Side-chain changes in a minibinder against 3-dehydroquinate dehydratase

The target was 3-dehydroquinate dehydratase from Herminiimonas arsenicoxydans.

Target sequence: MAKNILLLNGPNLNMLGSREPEVYGSATLADVERAATEQASQAGAKLTAFQSNHEGVLIDRIQAAKKEGVDAIIINPGGLTHSSVSLRDALASVALPFVEVHVSNIHQREAFRHHSYLSGIAVGVICGLGIDGYTAAISFALKKL

Starting binder sequence: GKYKFVDSDLDNFDEEVAQLKKEGIKAFAFQIDPETGEILNAKLSSIDDDNFIEYLDEEELELFEEMLEFMEDVAEIFKNR

In silico complex, binder last:
Amino acid sequence: MAKNILLLNGPNLNMLGSREPEVYGSATLADVERAATEQASQAGAKLTAFQSNHEGVLIDRIQAAKKEGVDAIIINPGGLTHSSVSLRDALASVALPFVEVHVSNIHQREAFRHHSYLSGIAVGVICGLGIDGYTAAISFALKKL
Amino acid sequence: GKYKFVDSDLDNFDEEVAQLKKEGIKAFAFQIDPETGEILNAKLSSIDDDNFIEYLDEEELELFEEMLEFMEDVAEIFKNR
Repeated sequence: MAKNILLLNGPNLNMLGSREPEVYGSATLADVERAATEQASQAGAKLTAFQSNHEGVLIDRIQAAKKEGVDAIIINPGGLTHSSVSLRDALASVALPFVEVHVSNIHQREAFRHHSYLSGIAVGVICGLGIDGYTAAISFALKKL
Repeated sequence: GKYKFVDSDLDNFDEEVAQLKKEGIKAFAFQIDPETGEILNAKLSSIDDDNFIEYLDEEELELFEEMLEFMEDVAEIFKNR
């Protein structure tokens, strides 16, 4: 059961709620992060949220997680899902269990979006559930990780 | 063993499972209804048979049962939104 969760959001997730709300809903990243922190706290766990549009910054954040006592990662990598071997390698090197999450982008899917560099090493992948995917991922970490 | 959720697009689900098999990733995959959270389909990526449960060893069966419990949690999330 995870007690110290790191929630990571990659490029463009800072625009959640303002861009394509018909596709992604009206909830903002701040709303997601607040709800996630509250969900963990209600279960007696700590959750820290972090977002960046910069691959290297996310990599640095992941590398710092283990010495901070993080025991599970929840990550929505944005477009880095389909392009970043370096992000995959960072997650593999810290050897922390992580859940990969995607907010709804499935209605207009290009072929290059069918492959994830992370899914081979993730504990699980949650997609197509909108922002409820974050709730489901946190619940999984709290109960099974 | 990996857990994977894909929305109700049947063509996309089959492609995702096939990609997992091609990459040599042995994973349980669940296709769920994005409106209700109900499981529409479940597969083990390494086995093409819908009766894949009969091929599971004890450890794999235990993992599959854990995933079914998790899917009840997902359904509860959808009920409460």

All structures and binding outcomes here were predicted in silico from a model's assessment of the interface, and none was measured.

1. Met67His, in the binder's second helix, underperformed the starting design in silico. Met67 had made no consistent contact with the target, yet with histidine there the model could no longer place the binder with confidence. Histidine is more polar and less flexible than methionine, so the position may favor a more hydrophobic side chain, although no lost contact accounted for the result. Methionine was kept.

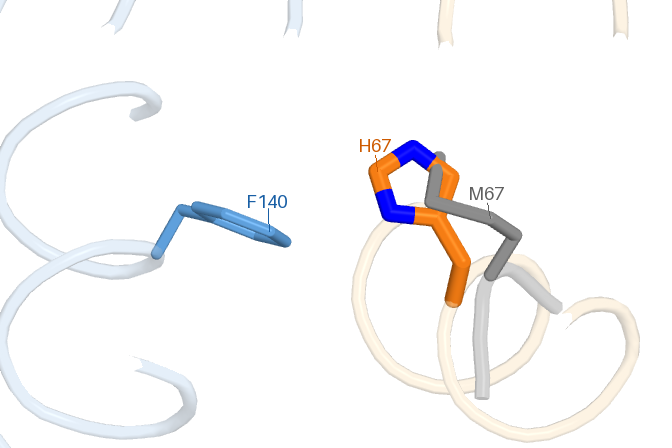
Met67His near target Phe140, with the mutant laid onto the earlier design's pose, the old side chain in gray, the new one in orange and the target's residues in blue. These views use one predicted model apiece and draw its polar contacts as dashes; the text goes by what most predictions agree on, which may be fewer bonds.

2. The mutant carrying Asp73Thr, also in the second helix, underperformed in silico. Asp73 had rested against target Lys143 and formed a salt bridge with it, whereas the mutant had no reliable predicted binding mode. Threonine has no charge to offer a lysine, and its branch close to the backbone makes it a modest helix former. Either property could have contributed, and the mutation was dropped.

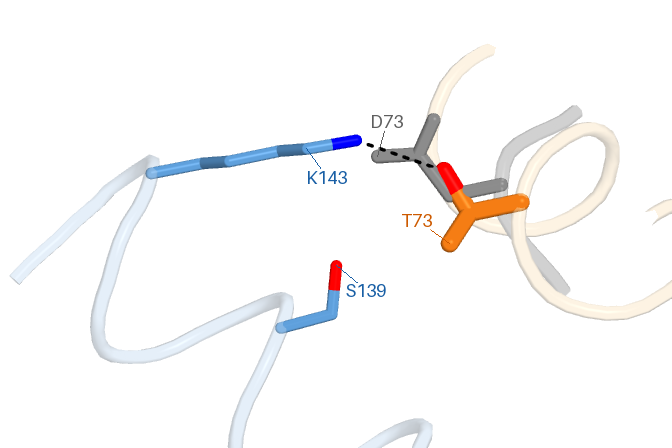
Asp73Thr, shown with target Ser139 and Lys143.

3. Glu23Lys reversed a charge in the binder's first helix and underperformed the starting design in silico. The glutamate had only grazed target His115, and the lysine's contacts could not be read because the mutant's placement was uncertain. A positive charge may have been less welcome beside that histidine, but so faint a contact explained little. Glu23 stayed.

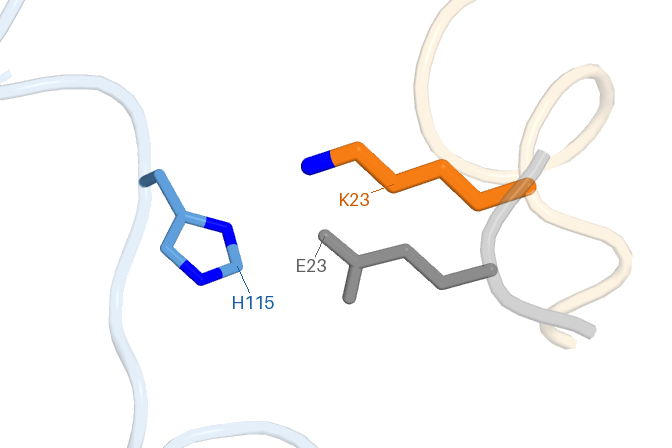
Glu23Lys beside target His115.

4. With Val6Asn in its first strand, the binder underperformed in silico. Val6 had made only marginal contact with target Cys127, and the asparagine mutant found no convincing position on the target. Valine favors an extended backbone, while asparagine is polar and more at home in turns, so the mutation may have unsettled the strand itself. It was not carried forward.

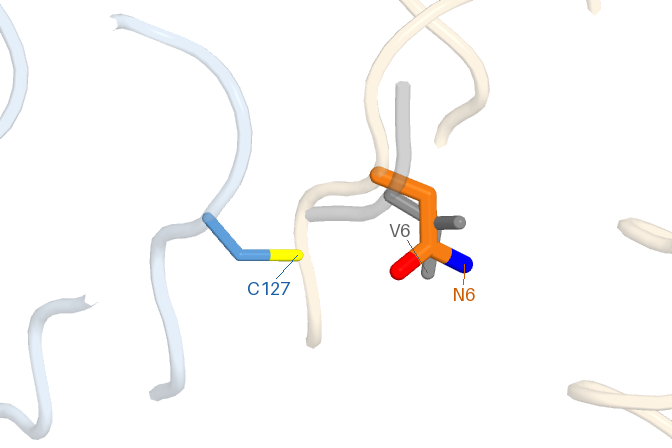
Val6Asn, shown with target Cys127.

5. Tyr3Ala, in the loop ahead of the first strand, underperformed the starting design in silico. The tyrosine had just brushed target Val123, and once its ring was removed the predicted complex became unreliable. That light contact was a poor explanation on its own. A large aromatic side chain can also support the binder's own fold, which was one possible reason for the loss. Tyrosine was retained.

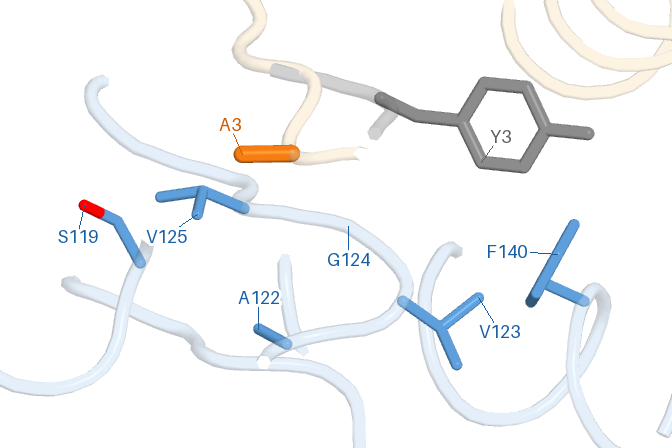
Tyr3Ala with target Ser119, Ala122 through Val125, and Phe140.

6. The first-strand mutation Phe5Arg underperformed in silico. Phe5 had lain against target Val125, a pairing of nonpolar groups, and the model could not settle on a placement for the arginine mutant. Arginine is large too, but its charged end needs water or polar partners. It probably suited this hydrophobic surface poorly, and the starting design remained the best design so far.

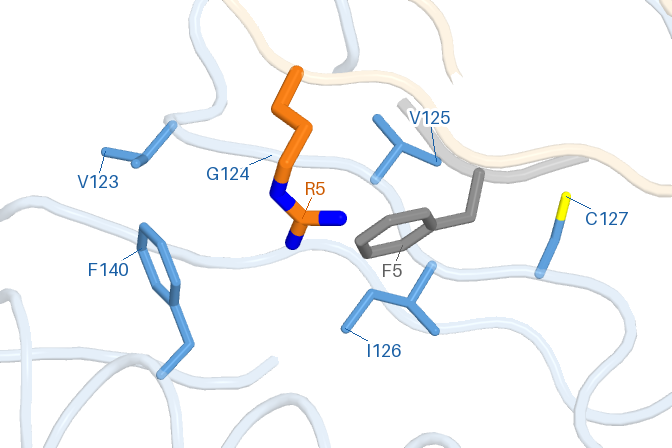
Phe5Arg, with the mutant laid onto the earlier design's pose, near target Val123 through Cys127 and Phe140.

7. Asp73Pro put a proline into the second helix, and the mutant underperformed in silico. Where aspartate had paired with target Lys143, proline left no trustworthy complex to inspect. Like threonine, it removed the negative charge. It also lacks the backbone amide hydrogen that a helix uses for hydrogen bonding, so distortion of the helix may have added to the cost. Asp73 was kept.

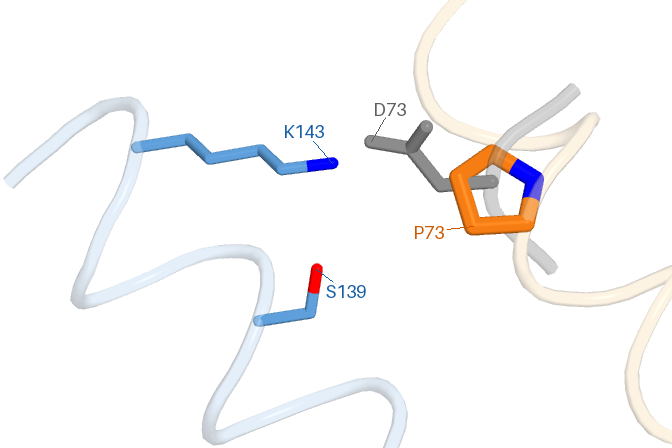
Asp73Pro near target Ser139 and Lys143.

8. Phe5Gln, in the first strand, underperformed the starting design in silico and was set aside. The ring that had met target Val125 gave way to a neutral amide, and the binder's position again became uncertain. Since glutamine and arginine both fared poorly, positive charge was unlikely to be the whole problem. The simpler inference was that this position needed hydrophobic bulk.

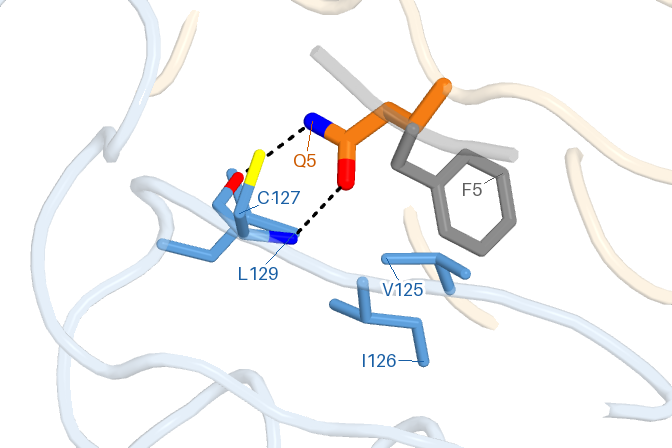
Phe5Gln with target Val125, Ile126, Cys127 and Leu129.

9. Asp7Ile, in the first strand, outperformed the starting design in silico by a wide margin. Asp7 had leaned against target Ile106. In the mutant the binder shifted on the target, and Ile7 settled against target Ile126 while its backbone formed hydrogen bonds with the backbones of target Val125 and Cys127. Binder Lys4 also gained contact with target Gly120 and hydrogen bonds to the backbones of Gly120 and Ala122. Isoleucine is hydrophobic and favors strands, whereas aspartate is a poor strand former and costly to bury. The new side chain therefore probably helped the binder's strand pair with the target's, an example of how a side chain can influence bonds made by the backbone. This mutant became the best design so far.

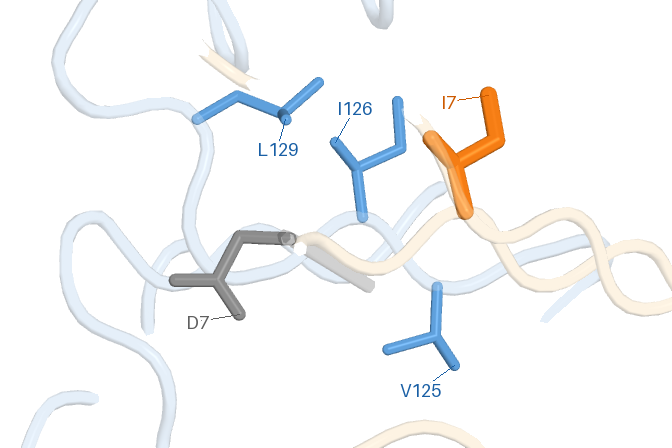
Asp7Ile, with the old binder laid onto the new pose, near target Val125, Ile126 and Leu129.

10. Glu66Asp, made in the second helix of the Ile7 design, performed about the same as that design in silico. Glu66 had scarcely reached target Lys144, while the shorter aspartate formed a salt bridge with it. An ion pair at a protein surface competes with water, which may explain why the added bridge brought no clear gain in predicted binding. The mutation was not adopted.

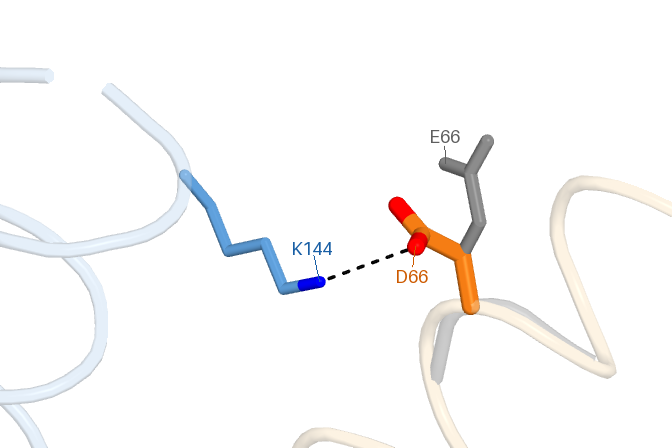
Glu66Asp beside target Lys144.

11. Lengthening a second-helix side chain through Asp73Glu left the mutant level with the best design so far in silico. Glutamate preserved both the close contact and the salt bridge with target Lys143. Taken with the threonine and proline mutants, this suggested that an acidic group mattered more than its exact reach, though those two had been made before the binder shifted. Aspartate remained in place.

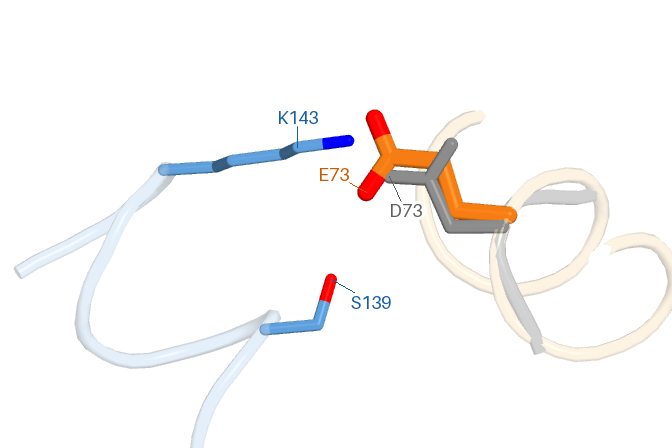
Asp73Glu, shown with target Ser139 and Lys143.

12. Phe5Tyr added a hydroxyl to the first-strand ring and underperformed the best design so far in silico. In the shifted binder, Phe5 sat among target Val99, Val123, Gly124, Ile126 and Phe140, with backbone hydrogen bonds to Val123 and Val125. Tyrosine kept those bonds and most of the packing but lost Val99. Elsewhere, binder Lys4 lost contact with target Val123, and binder Phe78 with target Leu129. The pocket seemed to have little room or tolerance for a polar group, in keeping with the arginine and glutamine results. Phenylalanine was retained.

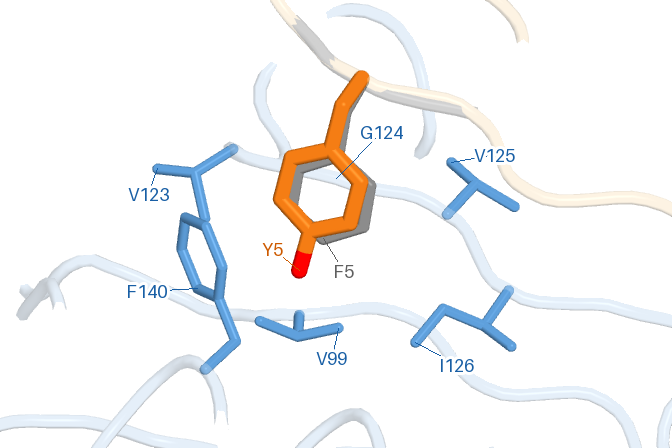
Phe5Tyr among target Val99, Val123 through Ile126, and Phe140.

13. The second-helix mutation Glu69Ala made no appreciable difference in silico. Glu69 had formed a salt bridge with target Lys144, and alanine had no lasting contact with the target. Thus neither adding a bridge to this lysine from binder position 66 nor removing one from position 69 had much effect, suggesting that charge pairing there contributed little to predicted binding. The design kept Glu69.

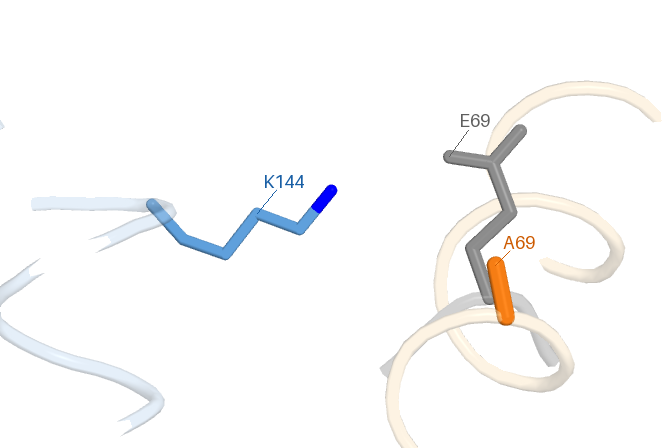
Glu69Ala near target Lys144.

14. With Phe78Leu, near the end of the second helix, the binder outperformed the best design so far in silico. Phe78 had contacted target Leu129 and Asp132. The smaller leucine kept only Asp132, while binder Ile7 gained contact with Leu129. Leucine is hydrophobic and well suited to a helix, and removing the bulky ring may have let the strand fit more closely against this target loop. The mutation was carried forward alongside Asp7Ile.

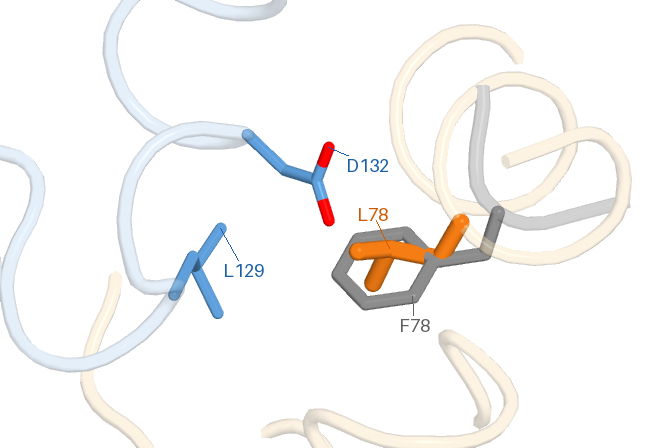
Phe78Leu with target Leu129 and Asp132.

15. Glu16Gln, in the first helix, roughly matched the best design so far in silico. Glu16, paired with target Arg109 in the starting design, by now formed a hydrogen bond to target Asn105 and lay against His107. Glutamine kept only the histidine contact. Meanwhile binder Ile25 gained contact with target Ser119, and binder Ile7 lost its contact with target Leu129. These changes may have offset one another, and the negative charge appeared dispensable. The mutation was not kept.

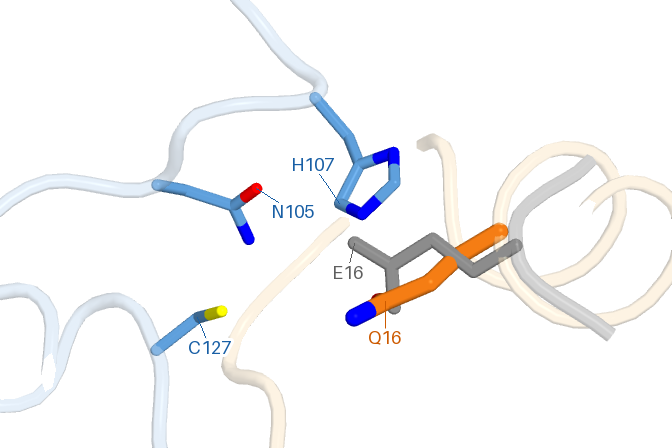
Glu16Gln near target Asn105, His107 and Cys127.

16. The mutant with Met67Tyr in the second helix outperformed the best design so far in silico. By this stage Met67 touched target Phe140, and tyrosine kept that partner. New contacts appeared elsewhere, between binder Ile25 and target Ser119 and between binder Glu66 and target Lys144. A broad aromatic ring may have fitted Phe140 better than the flexible methionine and helped seat the binder. Histidine, which had underperformed here, has a smaller and more polar ring, but it had been tried before the binder shifted, so the two were not directly comparable. Tyr67 was carried forward.

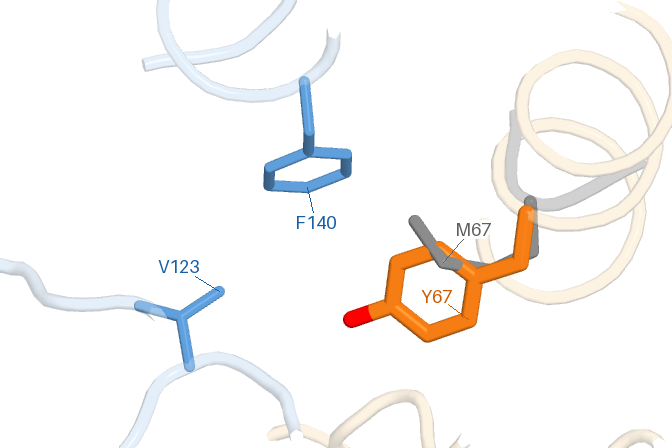
Met67Tyr, shown with target Val123 and Phe140.

17. Asp11Ile, in the loop after the first strand, came out about even with the best design so far in silico. Asp11 had had no stable partner on the target. Ile11 rested against target Gln108 and made a hydrogen bond through its backbone to target Asn105. These polar neighbors may have offered isoleucine little hydrophobic surface to bury, unlike the surroundings of the same substitution at position 7. Asp11 was left unchanged.

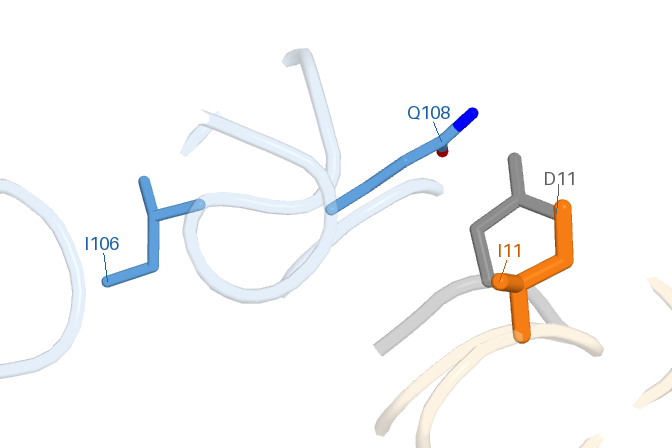
Asp11Ile near target Ile106 and Gln108.

The best design overall was mutant 16, which combined Asp7Ile, Phe78Leu and Met67Tyr. It far outperformed the starting design in silico, and its interface was predicted with confidence.

Final binder sequence: GKYKFVISDLDNFDEEVAQLKKEGIKAFAFQIDPETGEILNAKLSSIDDDNFIEYLDEEELELFEEYLEFMEDVAEILKNR

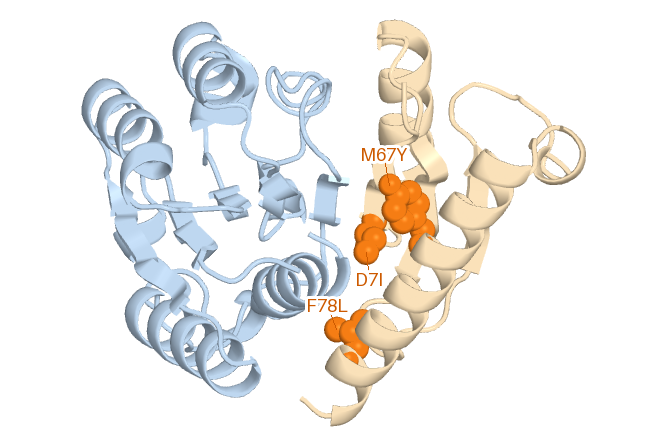
The whole final complex, with the target in pale blue, the binder in pale orange and the side chains that differ from the start as orange spheres.

Above all, the predictions favored a binder strand paired backbone to backbone with the target from Val123 to Cys127. Binder positions 5 and 7 carried this pairing, with phenylalanine at 5 filling the nonpolar pocket around target Val99, Ile126 and Phe140, and a hydrophobic, strand-forming isoleucine at 7 meeting target Ile126 and Leu129. Binder Lys4 added hydrogen bonds to the target backbone at Gly120 and Ala122.

Along the binder's second helix, the predictions favored tyrosine at 67 against target Phe140, leucine over the bulkier phenylalanine at 78, and an acidic residue at 73 facing target Lys143. Binder Phe70 and Ile77 covered the target helix around Ala136, and binder Arg81 formed a salt bridge with target Asp132, but no mutation tested their importance.

The changes to avoid, by these predictions, were polar or charged groups at binder position 5, even a tyrosine hydroxyl, along with aspartate at 7 and threonine or proline at 73. Alanine at 3, asparagine at 6, lysine at 23 and histidine at 67 were also disfavored in the starting design, for reasons the contacts left unclear. Adjusting salt bridges to target Lys144 or contacts near target Asn105 made little difference. The gains in predicted binding came from fitting hydrophobic and aromatic side chains to the target's strand and the surface beside it.